Student: A glutamate sits midway along a strand at this site on the ribosome maturation factor RimP. The target sequence is: MGQAEQIREVASAAVAGSGVVVEDVAVHPAGKRRLVRVGVARDVADLPSDDLTSTVEPLTLDEVAEASRAVGAAMDEVDPLGNLAYTLEVSSLGVDHPLTTPAQFRRNVGRLVKLEVSAPPASGAEATQPAPTRASGITAGPIEGRLIEVGPDGIRLDEAPDDLLPYDRVSAAKVQVEFTRPGGKDD

The starting minibinder has 68 residues: SEEFLEILEELIEELEEEFEVIVRELTEEEKTNPYYTKTVRIIKYNGETYPFPYVIFKGTVYLDKNSQ

Predicted complex (target, then binder):
């Protein structure tokens, strides 16, 4: 078992039951020590199974701080690096972490995303299909849209709310930064 | 406490050798922006563990003075 897997197990146990999950662990050389980075996010397992549309509040800085204290204490106790010097950094998942799992998409319902959509599989009609703007309402290629629904079989965007986009057609998905004026846009 | 701040600055410098470091107060919008990475560095000092919070946005580090 590699160091990152051991740290993932330690960190995941440390935050178990707190409403936080460990999504990502990386261990890098950083000069004379190791940099241990642990990515955390809000646990969405407690959402009702039929709730595909509610927004999920991001972790607050205080919640990340509490998770970091728990992970730090567990790493000190278990010592998975065998007394190697290290710096521990615990972070929420931000713009640098692409969306690849249903849980990652689910946490971001209500947010603007950019993603790549692959062409639908050939089904005997592909040779006669025109340009990618047809039928499903979702064009192959890069798309930017607001996530409105995330379920076990795929996602829906506000540009084509009646069309389910299966996960196997989605790649390179990232949350986009939005500027909003105070008071929003309904002025 | 001045000693502690120097230790923090050294750790931030090691963290940011690949990024520019900016120290300023976050705007209210930035504090609530879900795209920001909210990050805590664990600092061990005199046998105590201190979480040191900061925010990363587009590869730039910001210190949230209201978290101190």
């Amino acid at each position: 078992m590699g160091q990152a897997e051991q740290i993932r197990e330690v960190a995941s146990a440390a935050v178990a039951g707190s409403g936080v999950v460990v999504e990502d662990v990386a261990v890098h050389p950083a000069g004379k020590r190791r940099l241990v980075r642990v990515g955390v996010a809000r646990d969405v397992a407690d959402l009702p199974s039929d709730d595909l549309t509610s927004t999920v509040e991001p972790l607050t800085l205080d919640e990340v701080a509490e998770a970091s204290r728990a992970v730090g204490a567990a790493m000190d106790e278990v010592d998975p690096l065998g007394n190697l010097a290290y710096t521990l950094e615990v972070s929420s998942l931000g713009v640098d972490h692409p969306l690849t799992t249903p849980a990652q998409f689910r946490r971001n319902v209500g947010r603007l995303v950019k993603l790549e959509v692959s062409a639908p599989p050939a089904s005997g009609a592909e040779a006669t299909q025109p340009a990618p703007t047809r039928a499903s309402g979702i064009t192959a290629g890069p798309i930017e849209g607001r996530l409105i629904e995330v379920g076990p079989d795929g996602i829906r965007l506000d540009e084509a709310p009646d069309d389910l986009l299966p996960y196997d057609r989605v790649s390179a998905a990232k949350v986009q930064v939005e500027f909003t004026r105070p008071g929003g846009k309904d002025d | 406490s001045e000693e502690f701040l120097e230790i923090l600055e050294e750790l931030i410098e090691e963290l940011e050798e690949e990024f520019e470091v900016i120290v300023r107060e976050l705007t209210e919008e930035e504090k609530t922006n879900p795209y920001y990475t909210k990050t805590v560095r664990i600092i061990k000092y005199n046998g105590e563990t201190y979480p040191f919070p900061y925010v990363i946005f587009k590869g730039t580090v910001y210190l949230d003075k209201n978290s101190q």

How do they meet?

Tutor: The binder's second strand pairs with the target strand carrying that glutamate, E89, beside a target helix. Every structure and outcome here is computed, with no binding measurements behind it.

Student: If E29I, V40L and R41Y were the only differences, would binding stay the same?

Tutor: No, predicted binding falls sharply. Binder V40 originally sits against target V64, A65 and S68, and binder R41 forms a salt bridge with E89. The variant cannot be placed reliably, and no single swap can be blamed.

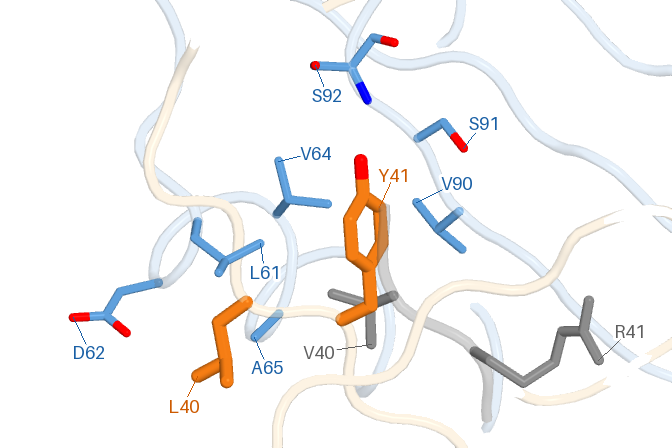
V40L and R41Y are overlaid on the parent pose near target V64 and A65, with old side chains gray, new ones orange and target residues blue. These views use one predicted model apiece and draw its polar contacts as dashes; the discussion ignores those that don't recur across predictions.

Student: Suppose I order T37A, K38D and R41L. Better or worse?

Tutor: Far worse, by prediction, with no dependable pose. Binder K38 lies against target T60, L61 and V64. Aspartate may suit that largely nonpolar patch poorly, and leucine at 41 cannot supply the salt bridge.

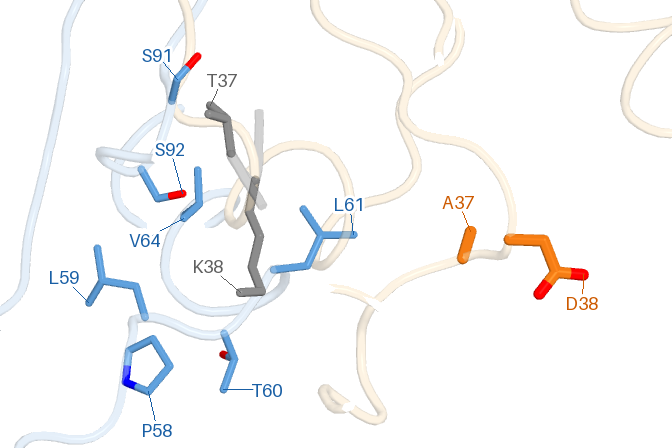
K38D and T37A are overlaid on the parent pose near target T60, L61 and S92.

Student: Is R41L with P51I and F57E favourable?

Tutor: No, it is predicted to be strongly unfavourable, and its placement is uncertain. Binder P51 and F57 have little target contact to lose, so I suspect the missing arginine, though the other swaps could disturb folding.

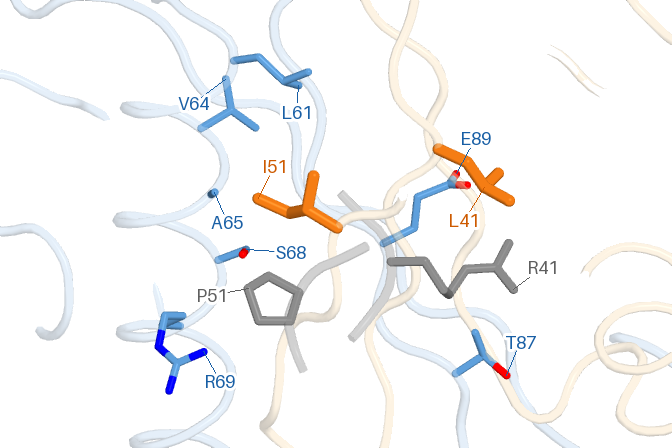
R41L and P51I are overlaid on the parent pose near target R69, T87 and E89.

Student: Would K38L alone leave binding unchanged?

Tutor: No, predicted binding rises greatly, making this the parent sequence. Leucine keeps the backbone hydrogen bonds to target S92 and rests against T60 and L61, plausibly suiting their hydrocarbon surfaces. Binder K31 also gains a backbone bond to target L61, and binder T32 meets target T60.

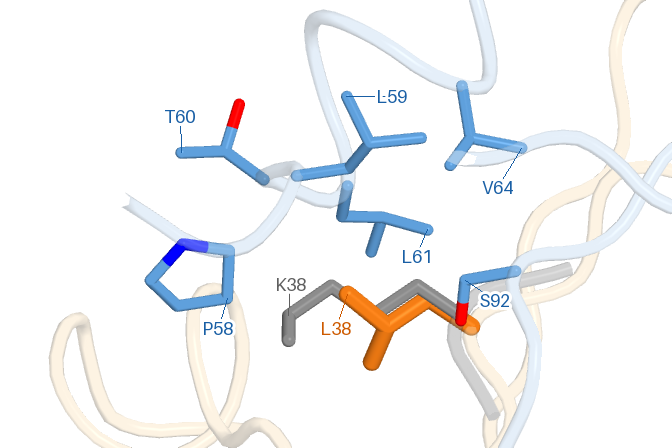
K38L is shown with target T60, L61, V64 and S92.

Student: Does adding T37S, R41Y and K44N make it better or worse?

Tutor: Worse; modelled binding drops. The tyrosine touches target L35 and hydrogen-bonds to T87, but the salt bridges from binder 41 and 44 to target E89 and D76 disappear. The new contacts apparently do not compensate.

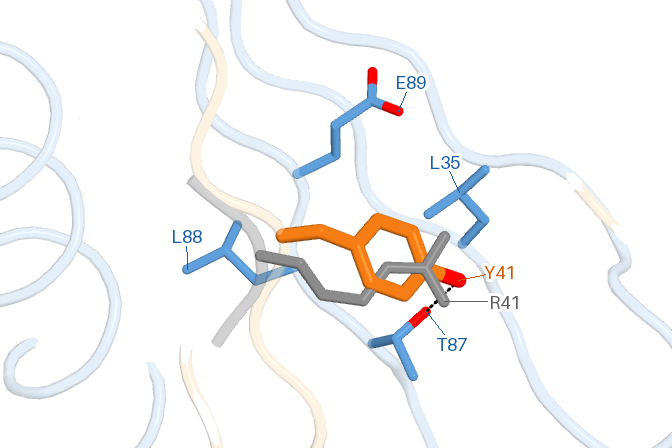
R41Y is shown with target L35, T87 and E89.

Student: Could you say whether L8E, L38K and Y45K are favourable together?

Tutor: Yes, they are predicted to be, and this becomes the parent sequence. The restored K38 touches target V64 again and hydrogen-bonds to the backbone of L59. Binder positions 8 and 45 make no lasting target contact before or after, so the contacts leave the gain largely unexplained. It does not show that lysine beats leucine.

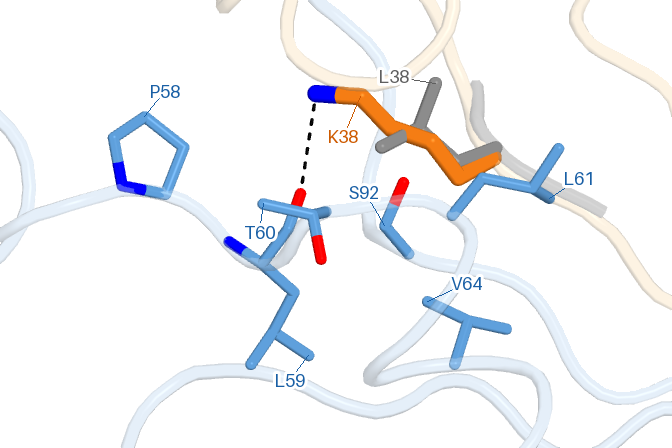
L38K is shown with target L59, T60, L61 and V64.

Student: With T37L, K38P and T39I, would binding hold steady?

Tutor: No, it is expected to fall steeply. Proline has no amide hydrogen, and a backbone bond to target S92 goes, along with lysine's bond to target L59. Isoleucine lacks the hydroxyl that binder T39 offers target S91. Together these probably weaken the strand pairing.

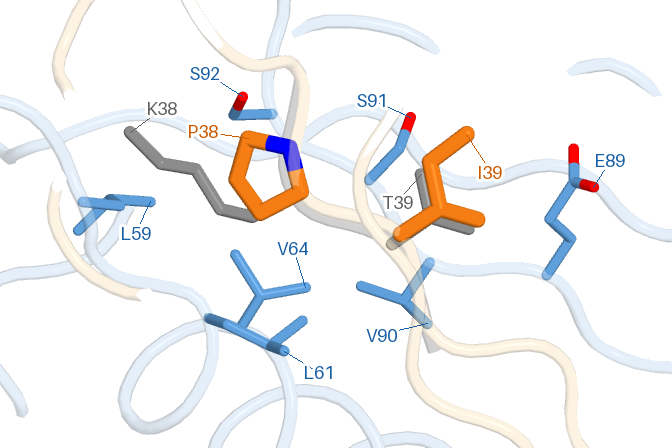
K38P and T39I are shown with target L59, S91 and S92.

Student: I'm considering ordering P53R. Does it bind better or worse?

Tutor: Neither; the prediction is about the same, so the parent sequence stays. Arginine keeps the contact with target L61 and adds a salt bridge to D62. Binder K38 and T39 lose some contacts, perhaps cancelling the gain.

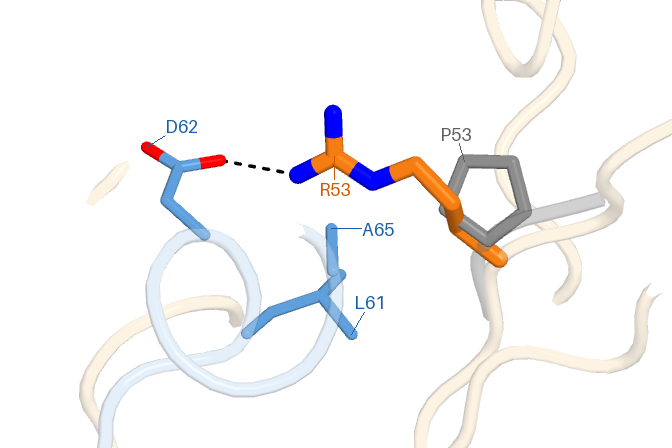
P53R is shown with target L61, D62 and A65.

Student: Are K31L, R41K and F57W a favourable set?

Tutor: No, the prediction is unfavourable. Binder positions 31 and 57 keep their contacts with target L61 and V177, but lysine at 41 loses the bridge to E89. Arginine's reach and forked tip may matter beyond its charge, though this variant does not isolate that.

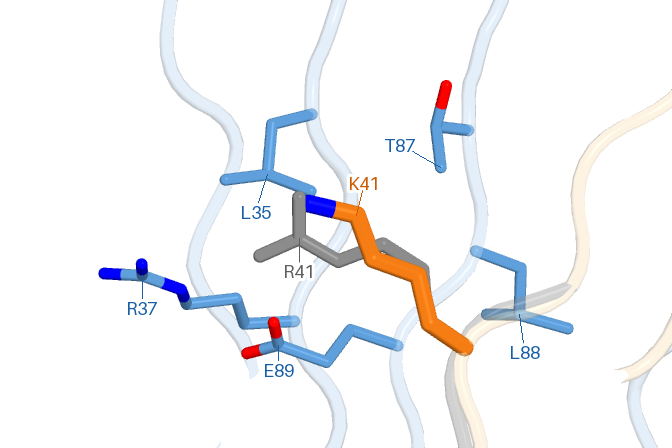
R41K is shown with target R37, T87 and E89.

Student: If I42Q were the only difference, would binding remain the same?

Tutor: Yes, roughly, in the prediction, and the swap is not kept. Glutamine preserves the backbone pairing and packing with target L88, and replaces packing against S68 with hydrogen bonds, seemingly an even trade.

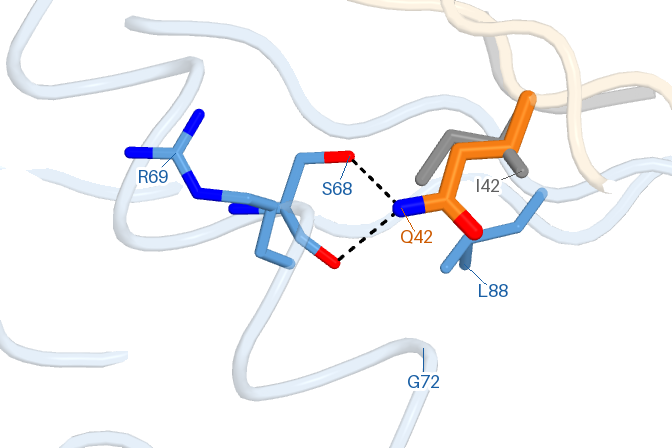
I42Q is shown with target S68 and L88.

Student: Would a variant with V40S, I42K and I43S bind better or worse?

Tutor: Much worse, as modelled. The backbone bonds survive, but serine at 40 loses valine's contacts with target V64, A65 and S68, and lysine at 42 no longer nestles against target L88. Binder 43 only grazes the target either way. Strand pairing seems to need side-chain packing too.

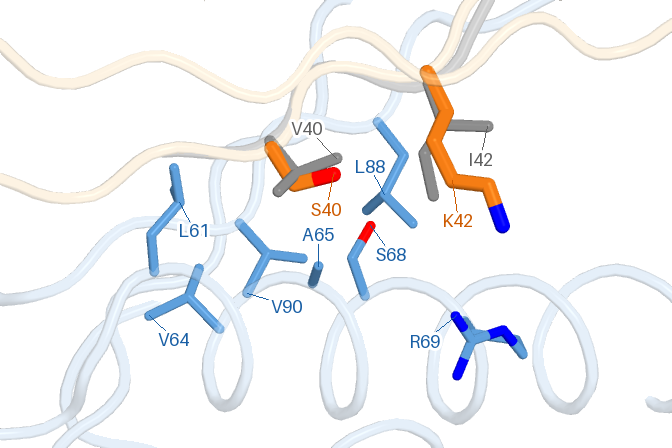
V40S and I42K are shown with target V64, A65, S68 and L88.

Student: Is Y54I a favourable swap?

Tutor: No, predicted binding suffers badly. Binder Y54 hydrogen-bonds to target E89, whereas isoleucine merely brushes target L61, and the binder shifts position. The tyrosine's reach and hydroxyl probably help fix its orientation.

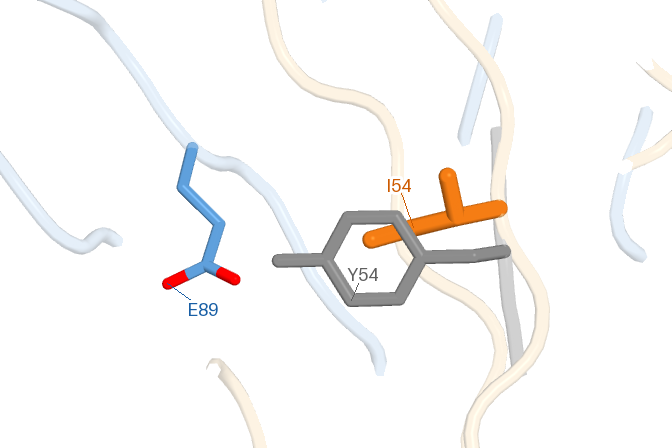
Y54I is shown with target E89.

Student: Would binding be unchanged with L26Y?

Tutor: No, it is computed to decrease. Tyrosine settles against target L61, which binder L26 hardly reaches, and binder Y35 gains a bond to the backbone of target E178. These contacts do not explain the decline.

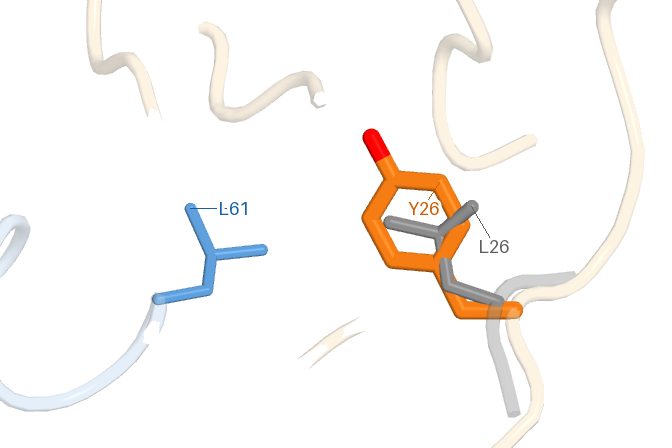
L26Y is shown with target L61.

Student: If I order Y35W, R41P and K58H, should I expect better or worse?

Tutor: Expect far worse, with no trustworthy pose. In the parent, binder Y35 lies against target V95, V175 and V177, while binder K58 has no stable contact. Tryptophan might crowd that patch, and proline removes the arginine's charge and could distort the strand.

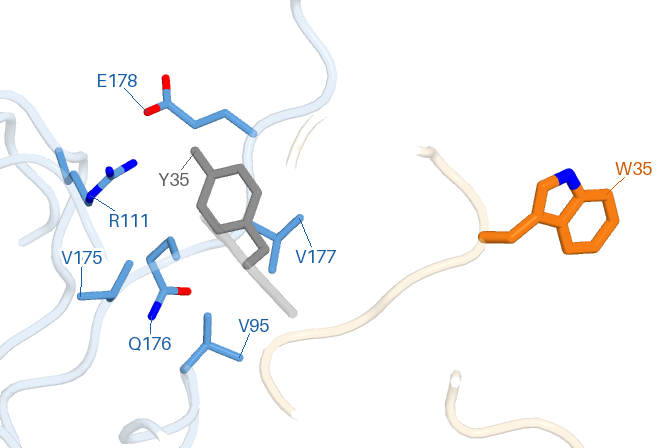
Y35W is overlaid on the parent pose near target V95, V175 and V177.

Student: Does P53Y favour binding?

Tutor: It is predicted to be about neutral, so proline stays. The side chain exchanges contact with target L61 for A65. As with arginine, the position appears tolerant.

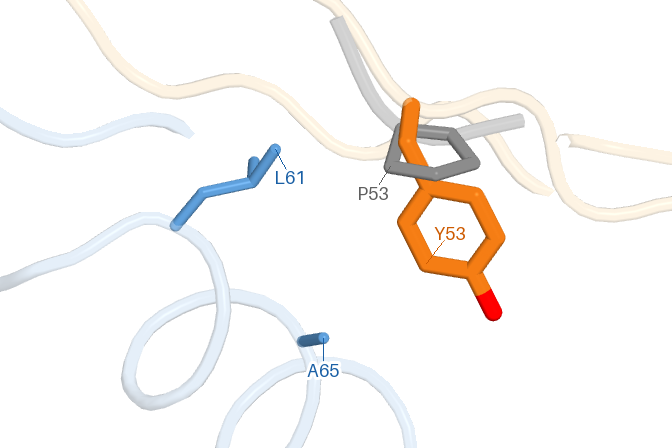
P53Y is shown with target L61 and A65.

Student: Would E29K, N33S and K44L leave binding as it is?

Tutor: No, predicted binding plunges, and no reliable placement emerges. Of these binder positions, only K44 has a persistent contact in the parent, its salt bridge to target D76. Losing it is a plausible cause, but the other swaps may contribute.

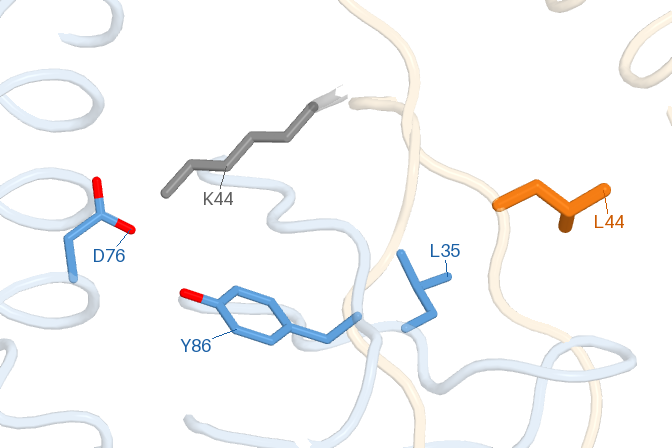
K44L is overlaid on the parent pose near target L35, D76 and Y86.

Student: Which design comes out best overall?

Tutor: The one from the L8E, L38K and Y45K variant: SEEFLEIEEELIEELEEEFEVIVRELTEEEKTNPYYTKTVRIIKKNGETYPFPYVIFKGTVYLDKNSQ

Its modelled interface is confident, and it is predicted to bind far better than the start. Because position 38 returns to lysine, only L8E and Y45K differ, and neither steadily touches the target, so their effect may be indirect.

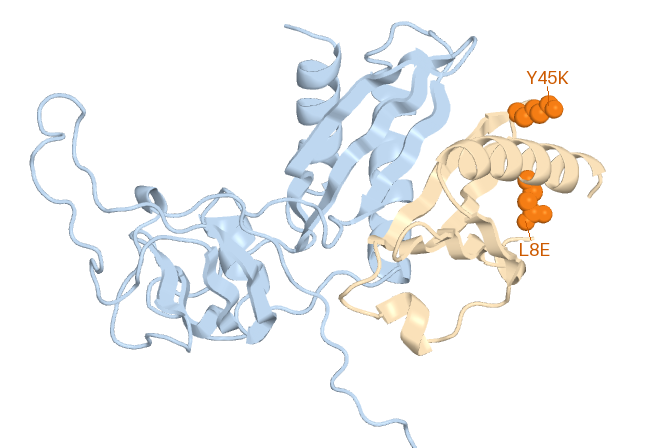
The final complex shows the target in pale blue and the binder in pale orange, with the L8E and Y45K side chains as orange spheres.

Student: What does this target want from a binder?

Tutor: The predictions favour a strand whose positions 38, 40 and 42 pair with target S92, V90 and L88. On the binder, they favour leucine or lysine at 38, threonine's hydroxyl at 39, compact nonpolar valine at 40, and isoleucine or glutamine at 42. Binder R41 and Y54 engage target E89, binder K44 meets target D76, and binder Y35 covers a patch of valines, while position 53 tolerates change.

They disfavour isoleucine at 54 and tyrosine at 26. With less certainty, since those swaps come in groups, they also argue against putting proline in the pairing strand, stripping its nonpolar packing, or giving up either salt bridge.